User: A methionine on a helix of programmed cell death protein 5 sits against the light-chain CDR3 of an antibody Fv. What shapes the interface around it?

The target: MADDELEAIRAKRMAELQQQMGGGEASQHREQQEEMKRRESEMKNQMLSQILDQQARARLNSIALVKPEKAKMVEGMLIQMASKGQLGGKIGDAQLVSMV

The starting Fv: VH: QVQLTESGPGLVAPSQSLSITCTVSGFSLTSQNVHWVRQPPGKGLEWLVVIWAKGIIMYNSALKSRLSISKDNSKSQVFLKMNSLQTDDTAMYYCARGEAMEYWGQGTTLTVSS VL: DIELTQSPATLSVTPGDSVSLSCRASQSVSEDFHWYQQKSHESPRLLIKYISKLESGIPSRFSGSGSGTDFTLSINSVETEDFGMYFCQQEYYGIATFGGGTKLEIK

Predicted complex (target, then binder):
């Protein structure tokens, strides 16, 4: 098969995929990506609920609504500290505020 | 001199519960993470659960409804319980220590059979 | 959970050959990525931790590399004691998974 013919077939398929991404197949790929992000969020929340008490968890959720990048940074720091054994117990609301 | 030793019932009937114990020496459970990993005969390794030094617990998502882990730091023991056993739970069960599982026990065999 | 796919499933070699074992993740993973060896009738043994750090007591003919989704364990000049199973393992948010393993066997 000639390389030019193969490239034309591939280019046509890429164009068809781009068109369909606003339709059925793009919707299925988006659903798969959303499911993977939901599972990641569930794992993260399972860990954070063991790091933060209820009040601190609620505050972090409130921060995430207004300043999502700040919340992400604090979450990452908490998880890293926990993995290194640098937390003596659950983080309370006052301790969380001091970290923001 | 780090040692981990698994002990369990060996043979259990389907639908019953497994209780196995990891007894450790040469380190403190307050300073190290402990994992449970199983291996069905002739198959690969399946991670089950970890309990961190400070008590954080993370379970294998597919098995978490049937698993529980706890530890007694003063007795140097980690406990694994698994409910609703089926024949495909037949495996060698290991406990392992560390963030990268640097130390492993020799394993204990569980057979689930009627 | 993140899936790890190891290839090939079986690798048949002669002692003295150099080989590479592949592990591919279903999504990007962190540096918490490790390699284990398991010989017949033995517990797994850690070889390489954090992608490329050789564990104490492991011969220097073993090395690890990779990033993102593609990871490699290399054995330079395989010796007879190297035959057995090799597993990759990753951790993400405290949840670990193992690859299915590669069997290294004598040709």
């Amino acid at each position: 098969m000639a390389d030019d013919e193969l490239e034309a077939i591939r280019a046509k398929r890429m164009a068809e995929l781009q068109q369909q991404m606003g339709g059925g197949e793009a919707s299925q790929h988006r659903e798969q990506q959303e499911e993977m992000k939901r599972r990641e969020s569930e794992m993260k929340n399972q860990m954070l609920s063991q790091i933060l008490d209820q009040q601190a968890r609620a505050r972090l959720n409130s921060i995430a609504l207004v300043k999502p990048e700040k919340a992400k940074m604090v979450e990452g720091m908490l998880i890293q500290m926990a993995s290194k054994g640098q937390l003596g117990g659950k983080i309370g609301d006052a301790q969380l505020v001091s970290m923001v | 001199q780090v040692q981990l030793t698994e002990s369990g019932p060996g043979l259990v009937a389907p639908s019953q519960s497994l209780s196995i114990t990891c007894t450790v020496s040469g380190f403190s459970l307050t300073s190290q993470n402990v994992h449970w990993v199983r291996q069905p005969p002739g198959k690969g390794l399946e991670w089950l659960v970890v309990i961190w030094a400070k008590g954080i617990i993370m379970y294998n998502s597919a098995l978490k409804s049937r698993l529980s882990i706890s530890k007694d730091n003063s007795k140097s023991q980690v406990f694994l319980k698994m409910n609703s056993l089926q024949t495909d739970d037949t495996a060698m069960y290991y406990c392992a220590r560390g963030e990268a599982m640097e130390y492993w026990g020799q394993g204990t065999t569980l057979t689930v059979s009627s | 959970d993140i899936e790890l796919t190891q290839s090939p499933a079986t690798l048949s070699v002669t002692p003295g050959d150099s080989v590479s074992l592949s592990c591919r993740a279903s999504q990007s993973v962190s540096e918490d990525f490790h390699w284990y060896q398991q010989k017949s009738h033995e517990s797994p043994r850690l070889l390489i931790k954090y992608i490329s750090k050789l564990e104490s007591g492991i011969p220097s003919r073993f090395s690890g590399s990779g990033s993102g989704t593609d990871f490699t364990l290399s054995i330079n000049s395989v010796e007879t004691e190297d035959f057995g199973m090799y597993f990759c393992q990753q951790e993400y948010y405290g949840i670990a998974t193992f690859g299915g393993g590669t069997k290294l066997e004598i040709k």

Advisor: That methionine is the target's M43, touched by VL Y92, Y93 and I95. Nearby, CDR-H2 meets target Q46, M47, Q50, A82 and S83. Binder residues carry VH or VL, numbered sequentially along each chain. Every structure and binding effect here is inferred by computation, not observed. Each variant is compared with the reference, the best design so far.

User: Take VL Q27D, Y92Q and Y93W. VL Q27 grazes target M36, VL Y92 hydrogen-bonds to E40 and touches M43, and VL Y93 rests on E40, M43, K44 and I79. Is this variant predicted to be the better binder?

Advisor: No, predicted worse, with no reliable binding position. Replacing both tyrosines may spoil the fit around M43, though the mutations cannot be judged separately.

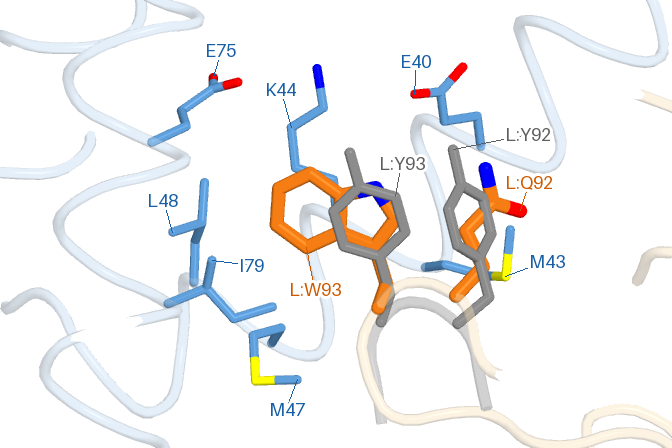
VL Y92Q and Y93W near E40, M43, K44 and I79, with old side chains gray, new ones orange and target residues blue. These views use one predicted model apiece and draw its polar contacts as dashes; the text goes by what most predictions agree on, which may be fewer bonds.

User: After VL Q27V in CDR-L1, beside target M36, and VL I95V in CDR-L3, against M43, how well does the Fv bind?

Advisor: Probably better than before, so this becomes the reference. VL V27 settles against M36, VL V95 keeps M43, and VH I56 gains target I51. Small nonpolar side chains plausibly suit these methionines, but either mutation could be responsible.

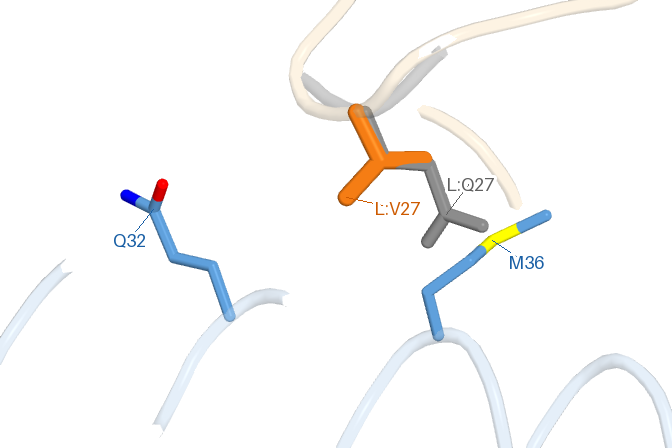
VL Q27V near target Q32 and M36, with the old binder overlaid on the new pose.

User: VH I56 touches target Q50 and I51, while VL D32 has no lasting contact. Would VH I56F with VL D32W be a stronger or weaker candidate?

Advisor: Much weaker, the prediction suggests, and its placement is uncertain. The added rings may not fit these surroundings, but no contacts are available to confirm that.

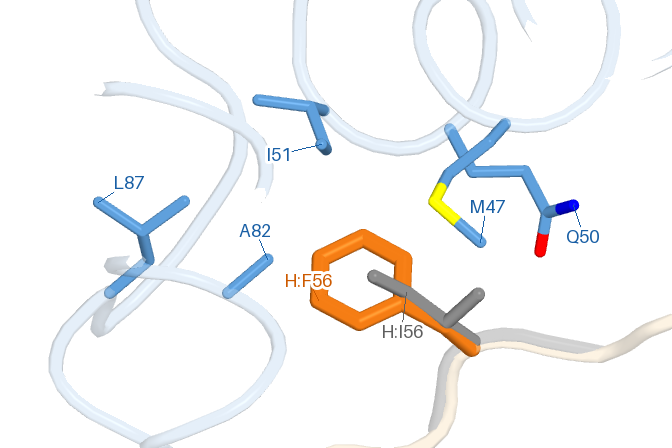
VH I56F overlaid on the reference pose, near target M47, Q50, I51, A82 and L87.

User: I need a binder at least as good as the reference. VH G55N changes a glycine that brushes Q50, and VL Y93R replaces the ring on M43 and I79. Does that clear the bar?

Advisor: No, it is predicted to fall far short, without a dependable pose. Arginine might pair with E40, but it brings positive charge toward K44 and gives up the ring. Losing glycine could also strain CDR-H2.

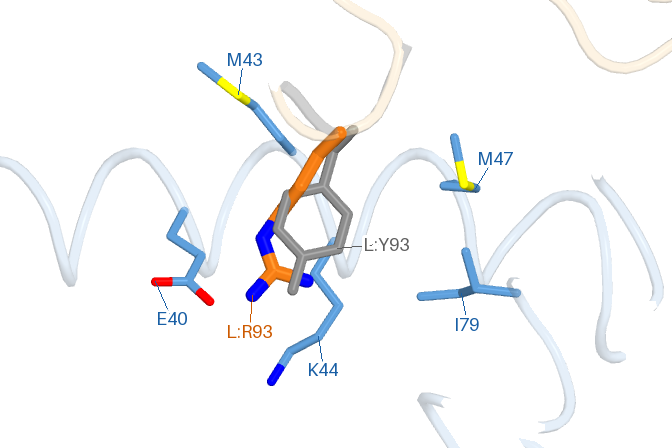
VL Y93R overlaid on the reference pose, near target E40, M43, K44 and I79.

User: VH W52 lies against target M47, A82 and S83, and VL Y93 and V95 share M43. Where does VH W52Q with VL Y93D and V95F land?

Advisor: Far below the reference in the predictions, with no trustworthy pose. Two aromatic residues become polar, probably leaving the methionines poorly covered, and phenylalanine may crowd the valine's place.

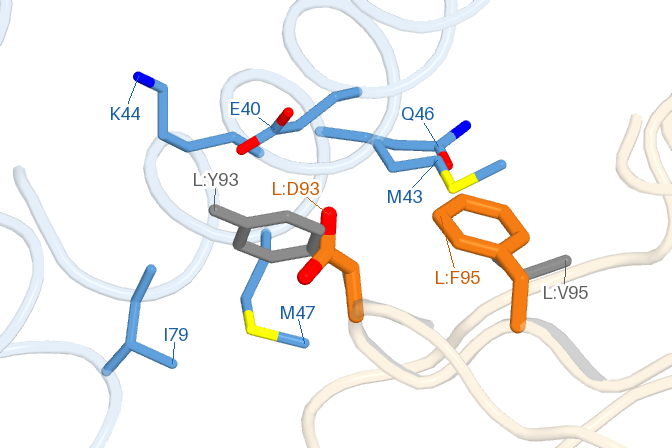
VL Y93D and V95F overlaid on the reference pose, near target E40, M43, Q46 and M47.

User: VH W52F shrinks the ring on M47, A82 and S83, and VL V27Q restores glutamine beside M36. Tag this variant better, worse or tie.

Advisor: Worse, as modelled. Both new residues keep the same partners, so the contacts do not explain the drop.

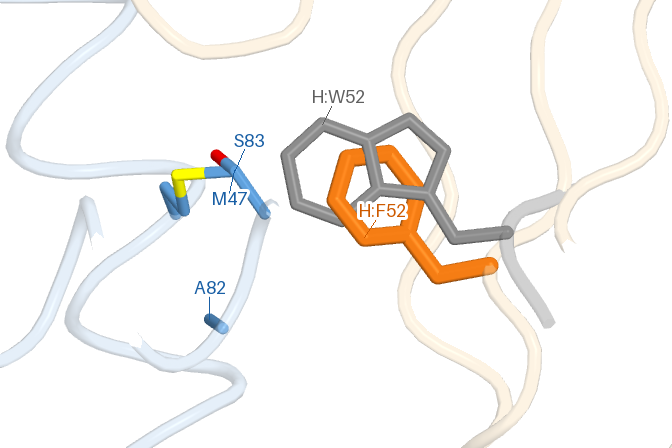
VH W52F near target M47, A82 and S83.

User: VH W52N replaces that same tryptophan, and VL Y92R replaces the tyrosine bonded to E40. Is this variant predicted to bind better?

Advisor: No, predicted far worse, and no clear pose emerges. Arginine could in principle complement E40, whereas short, polar asparagine seems a poor cover for M47. This pair alone cannot assign blame.

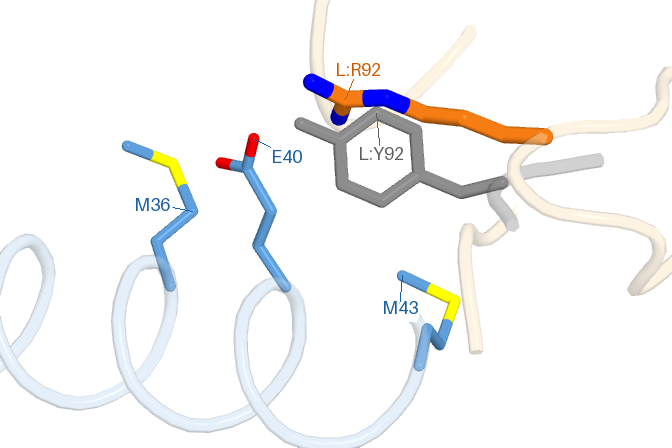
VL Y92R near target M36, E40 and M43.

User: After VH I56V, which trims the side chain on Q50 and I51, and VL Y93R, at the ring spanning E40 to I79, how well does it bind?

Advisor: Probably far less well than before, with its position unresolved. VL Y93R has now fared badly with different partners, which casts suspicion on it without isolating it.

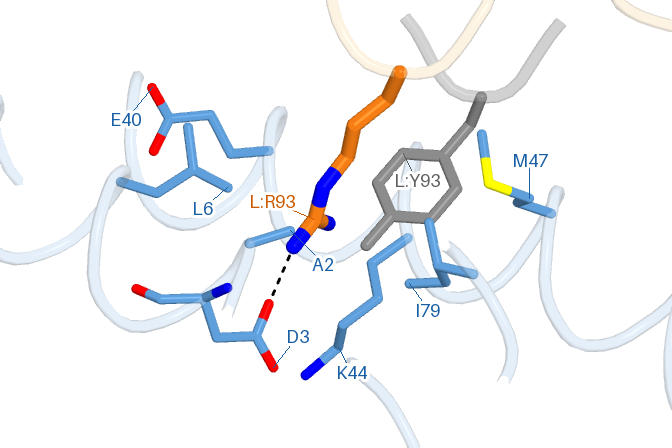
VL Y93R near target E40, K44, M47 and I79.

User: VH I57 hydrogen-bonds to Q50 through its backbone, and VL Y93 covers E40, M43, K44 and I79. Would VH I57L with VL Y93E be stronger or weaker?

Advisor: Far weaker, it seems from the model, which cannot place it reliably. Leucine could keep a backbone bond, so the likelier problem is glutamate, which removes the ring and puts negative charge near E40.

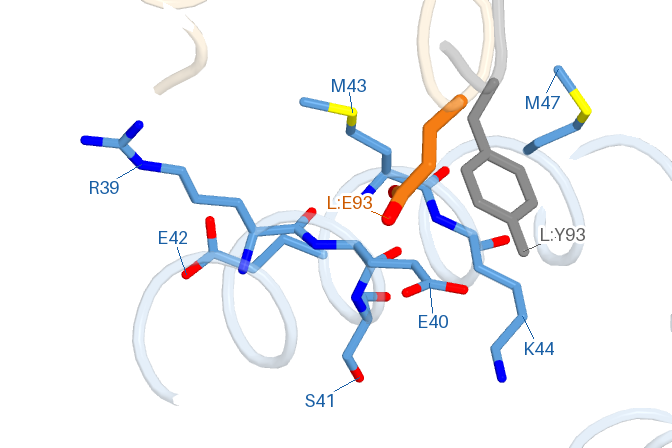
VL Y93E overlaid on the reference pose, near target E40, M43 and K44.

User: VL Y92I and Y93T replace both tyrosines at E40 and M43. Does this variant at least match the reference?

Advisor: No, it is expected to fall far short, and has no settled pose. These short, branched side chains probably lack the reach and flat surface to lie across the helix.

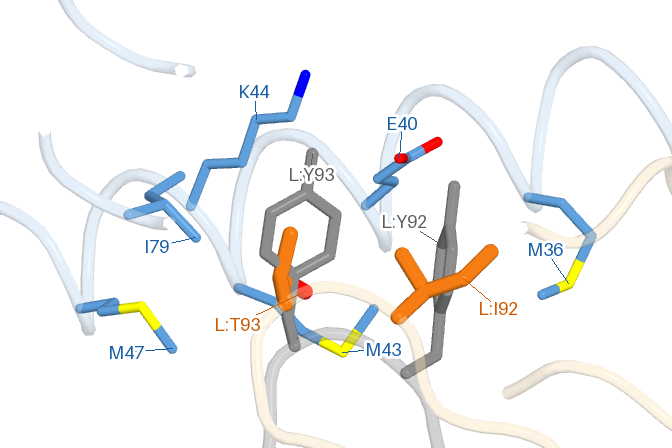
VL Y92I and Y93T near target E40, M43, K44 and I79.

User: VH I56 meets Q50 and I51, and VH M58 lies along Q46 and M47. Where does VH I56N with M58I land?

Advisor: Far below the reference by prediction, lacking a convincing pose. Asparagine may be too polar for I51, and isoleucine may follow the helix less readily than flexible methionine.

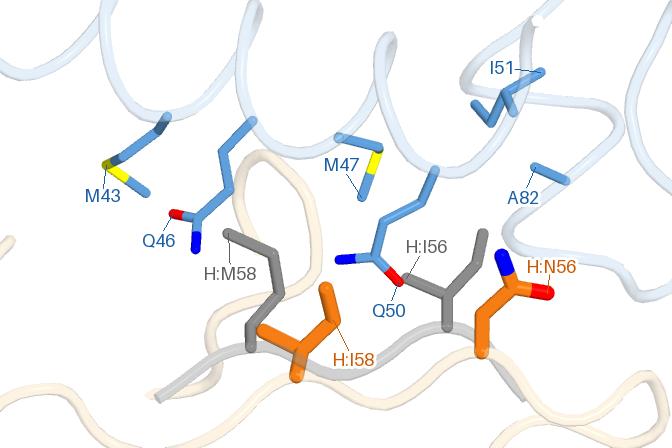
VH I56N and M58I near target Q46, M47, Q50 and I51.

User: Consider VH W52M, K54A and I56F. The tryptophan touches M47, A82 and S83, the lysine G85, and the isoleucine Q50 and I51. Better, worse or tie?

Advisor: Better, by a large predicted margin, and it becomes the reference. VH M52 keeps the tryptophan's partners, and VH A54 meets G88 and G89. VH F56 adds A82, L87, G89 and K90 to its old contacts. VH N33 now hydrogen-bonds to A82's backbone, VH A53 touches G85, and VH E99 reaches K84.

Slimmer residues at VH 52 and 54 may let the target's glycine-rich loop approach and accommodate the phenylalanine. That could explain why VH I56F fared differently earlier, alongside VL D32W.

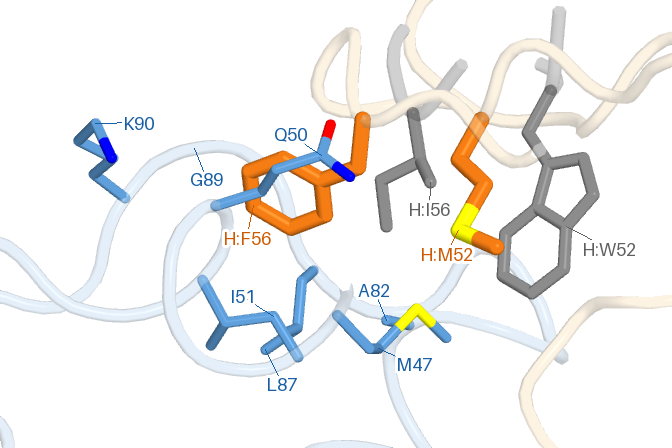
VH W52M and I56F near target M47, I51, A82, L87, G89 and K90.

User: VH M52W returns tryptophan to M47, A82 and S83, and VL D32Y changes a residue with no stable contact. Is this predicted to be the better binder?

Advisor: No, predicted far worse. VH W52 keeps M47 and A82 but not S83, and VL Y32 finds no steady partner. VH N33 loses its bond to A82, VH A53 loses G85, and VH A54 loses G89. The bulky tryptophan probably holds the loop away, though the tyrosine may contribute.

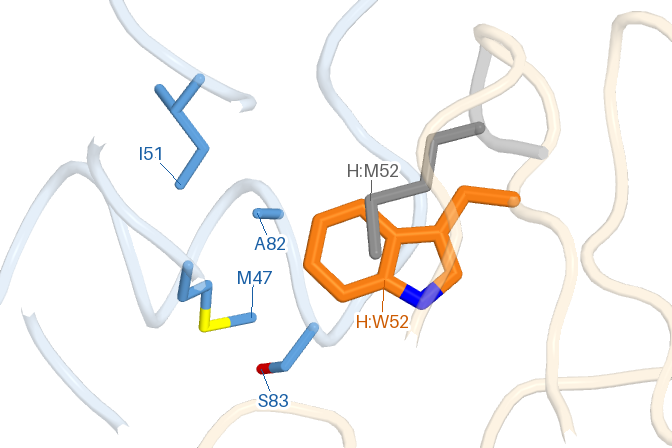
VH M52W near target M47, I51, A82 and S83.

User: VL D32 still has no regular partner, and VL Y92 touches and hydrogen-bonds to E40. After VL D32W and Y92R, how well does it bind?

Advisor: Probably better than before, making this the reference. VL W32 lies against S83 and K84, and VL R92 forms a salt bridge with E40. Added surface and charge pairing could both help. Each mutation appeared earlier in a poorly rated variant, so the accompanying residues seem to matter.

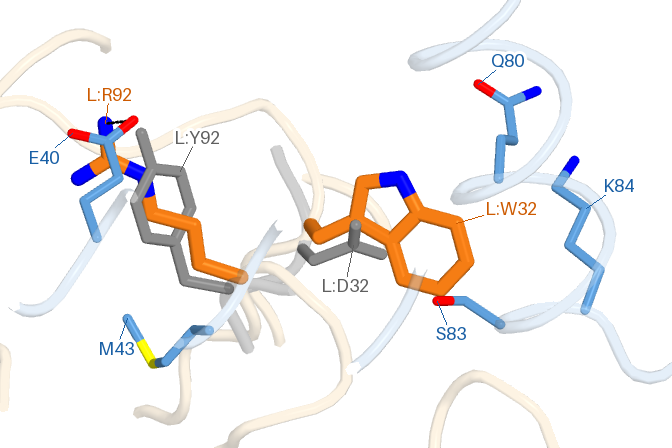
VL D32W and Y92R near target E40, M43, S83 and K84.

User: VH N33 hydrogen-bonds to the backbone of A82 and S83, and VL G94 skims M47 and S83. Would VH N33H with VL G94T be stronger or weaker?

Advisor: Much weaker, the model suggests. VH H33 keeps those bonds, VL T94 presses on M47 and S83, and VH F56 gains M47. However, VH A53 loses G85 and VH F56 loses K90. The extra bulk may shift the Fv away from the target's loop.

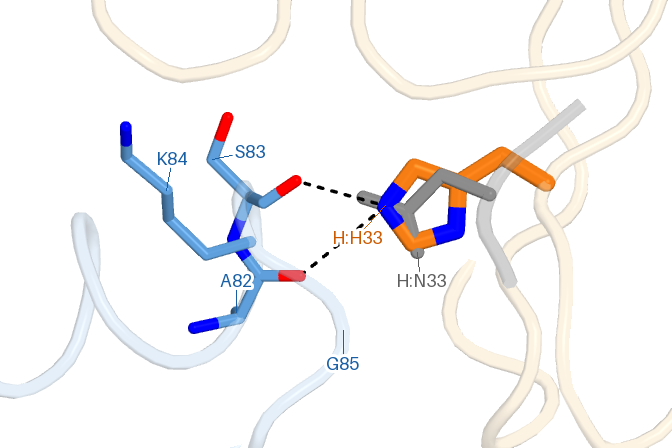
VH N33H near target A82, S83, K84 and G85.

User: Which design comes out best overall?

Advisor: The one carrying VH W52M, K54A and I56F with VL Q27V, D32W, Y92R and I95V. It is predicted to bind far better than the start, with a confidently modelled interface.

Its sequence: VH: QVQLTESGPGLVAPSQSLSITCTVSGFSLTSQNVHWVRQPPGKGLEWLVVIMAAGFIMYNSALKSRLSISKDNSKSQVFLKMNSLQTDDTAMYYCARGEAMEYWGQGTTLTVSS VL: DIELTQSPATLSVTPGDSVSLSCRASVSVSEWFHWYQQKSHESPRLLIKYISKLESGIPSRFSGSGSGTDFTLSINSVETEDFGMYFCQQERYGVATFGGGTKLEIK

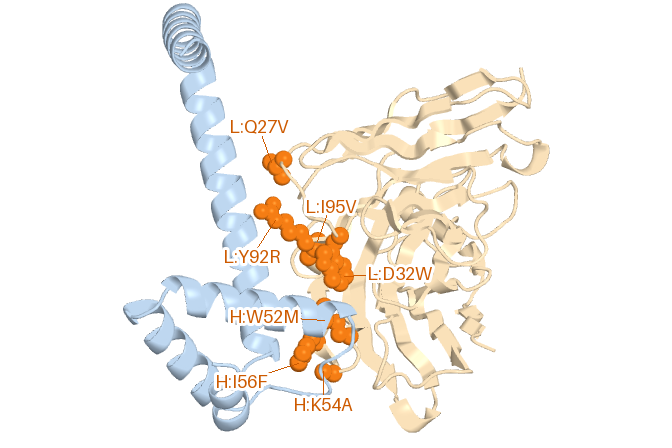
The whole final complex, with the target pale blue, the binder pale orange and side chains that differ from the start as orange spheres.

User: What does this target want from a binder?

Advisor: The predictions favor nonpolar cover for its methionines and a close approach to its G85 to K90 loop, though no mutation is tested alone. On VH, that means flexible M52 and M58 against M47, small A53 and A54 at the loop, and aromatic F56 between I51 and L87. VH N33 and the backbone of VH I57 supply hydrogen bonds.

On VL, they favor Y93 across E40, M43, K44 and I79, valines at 27 and 95 against M36 and M43, W32 on S83 and K84, and positively charged R92 opposite E40.

They argue against replacing VL Y93, putting short polar residues at VH 52 or 56, restoring VH W52 beside VH F56, or enlarging VH N33 and VL G94 together.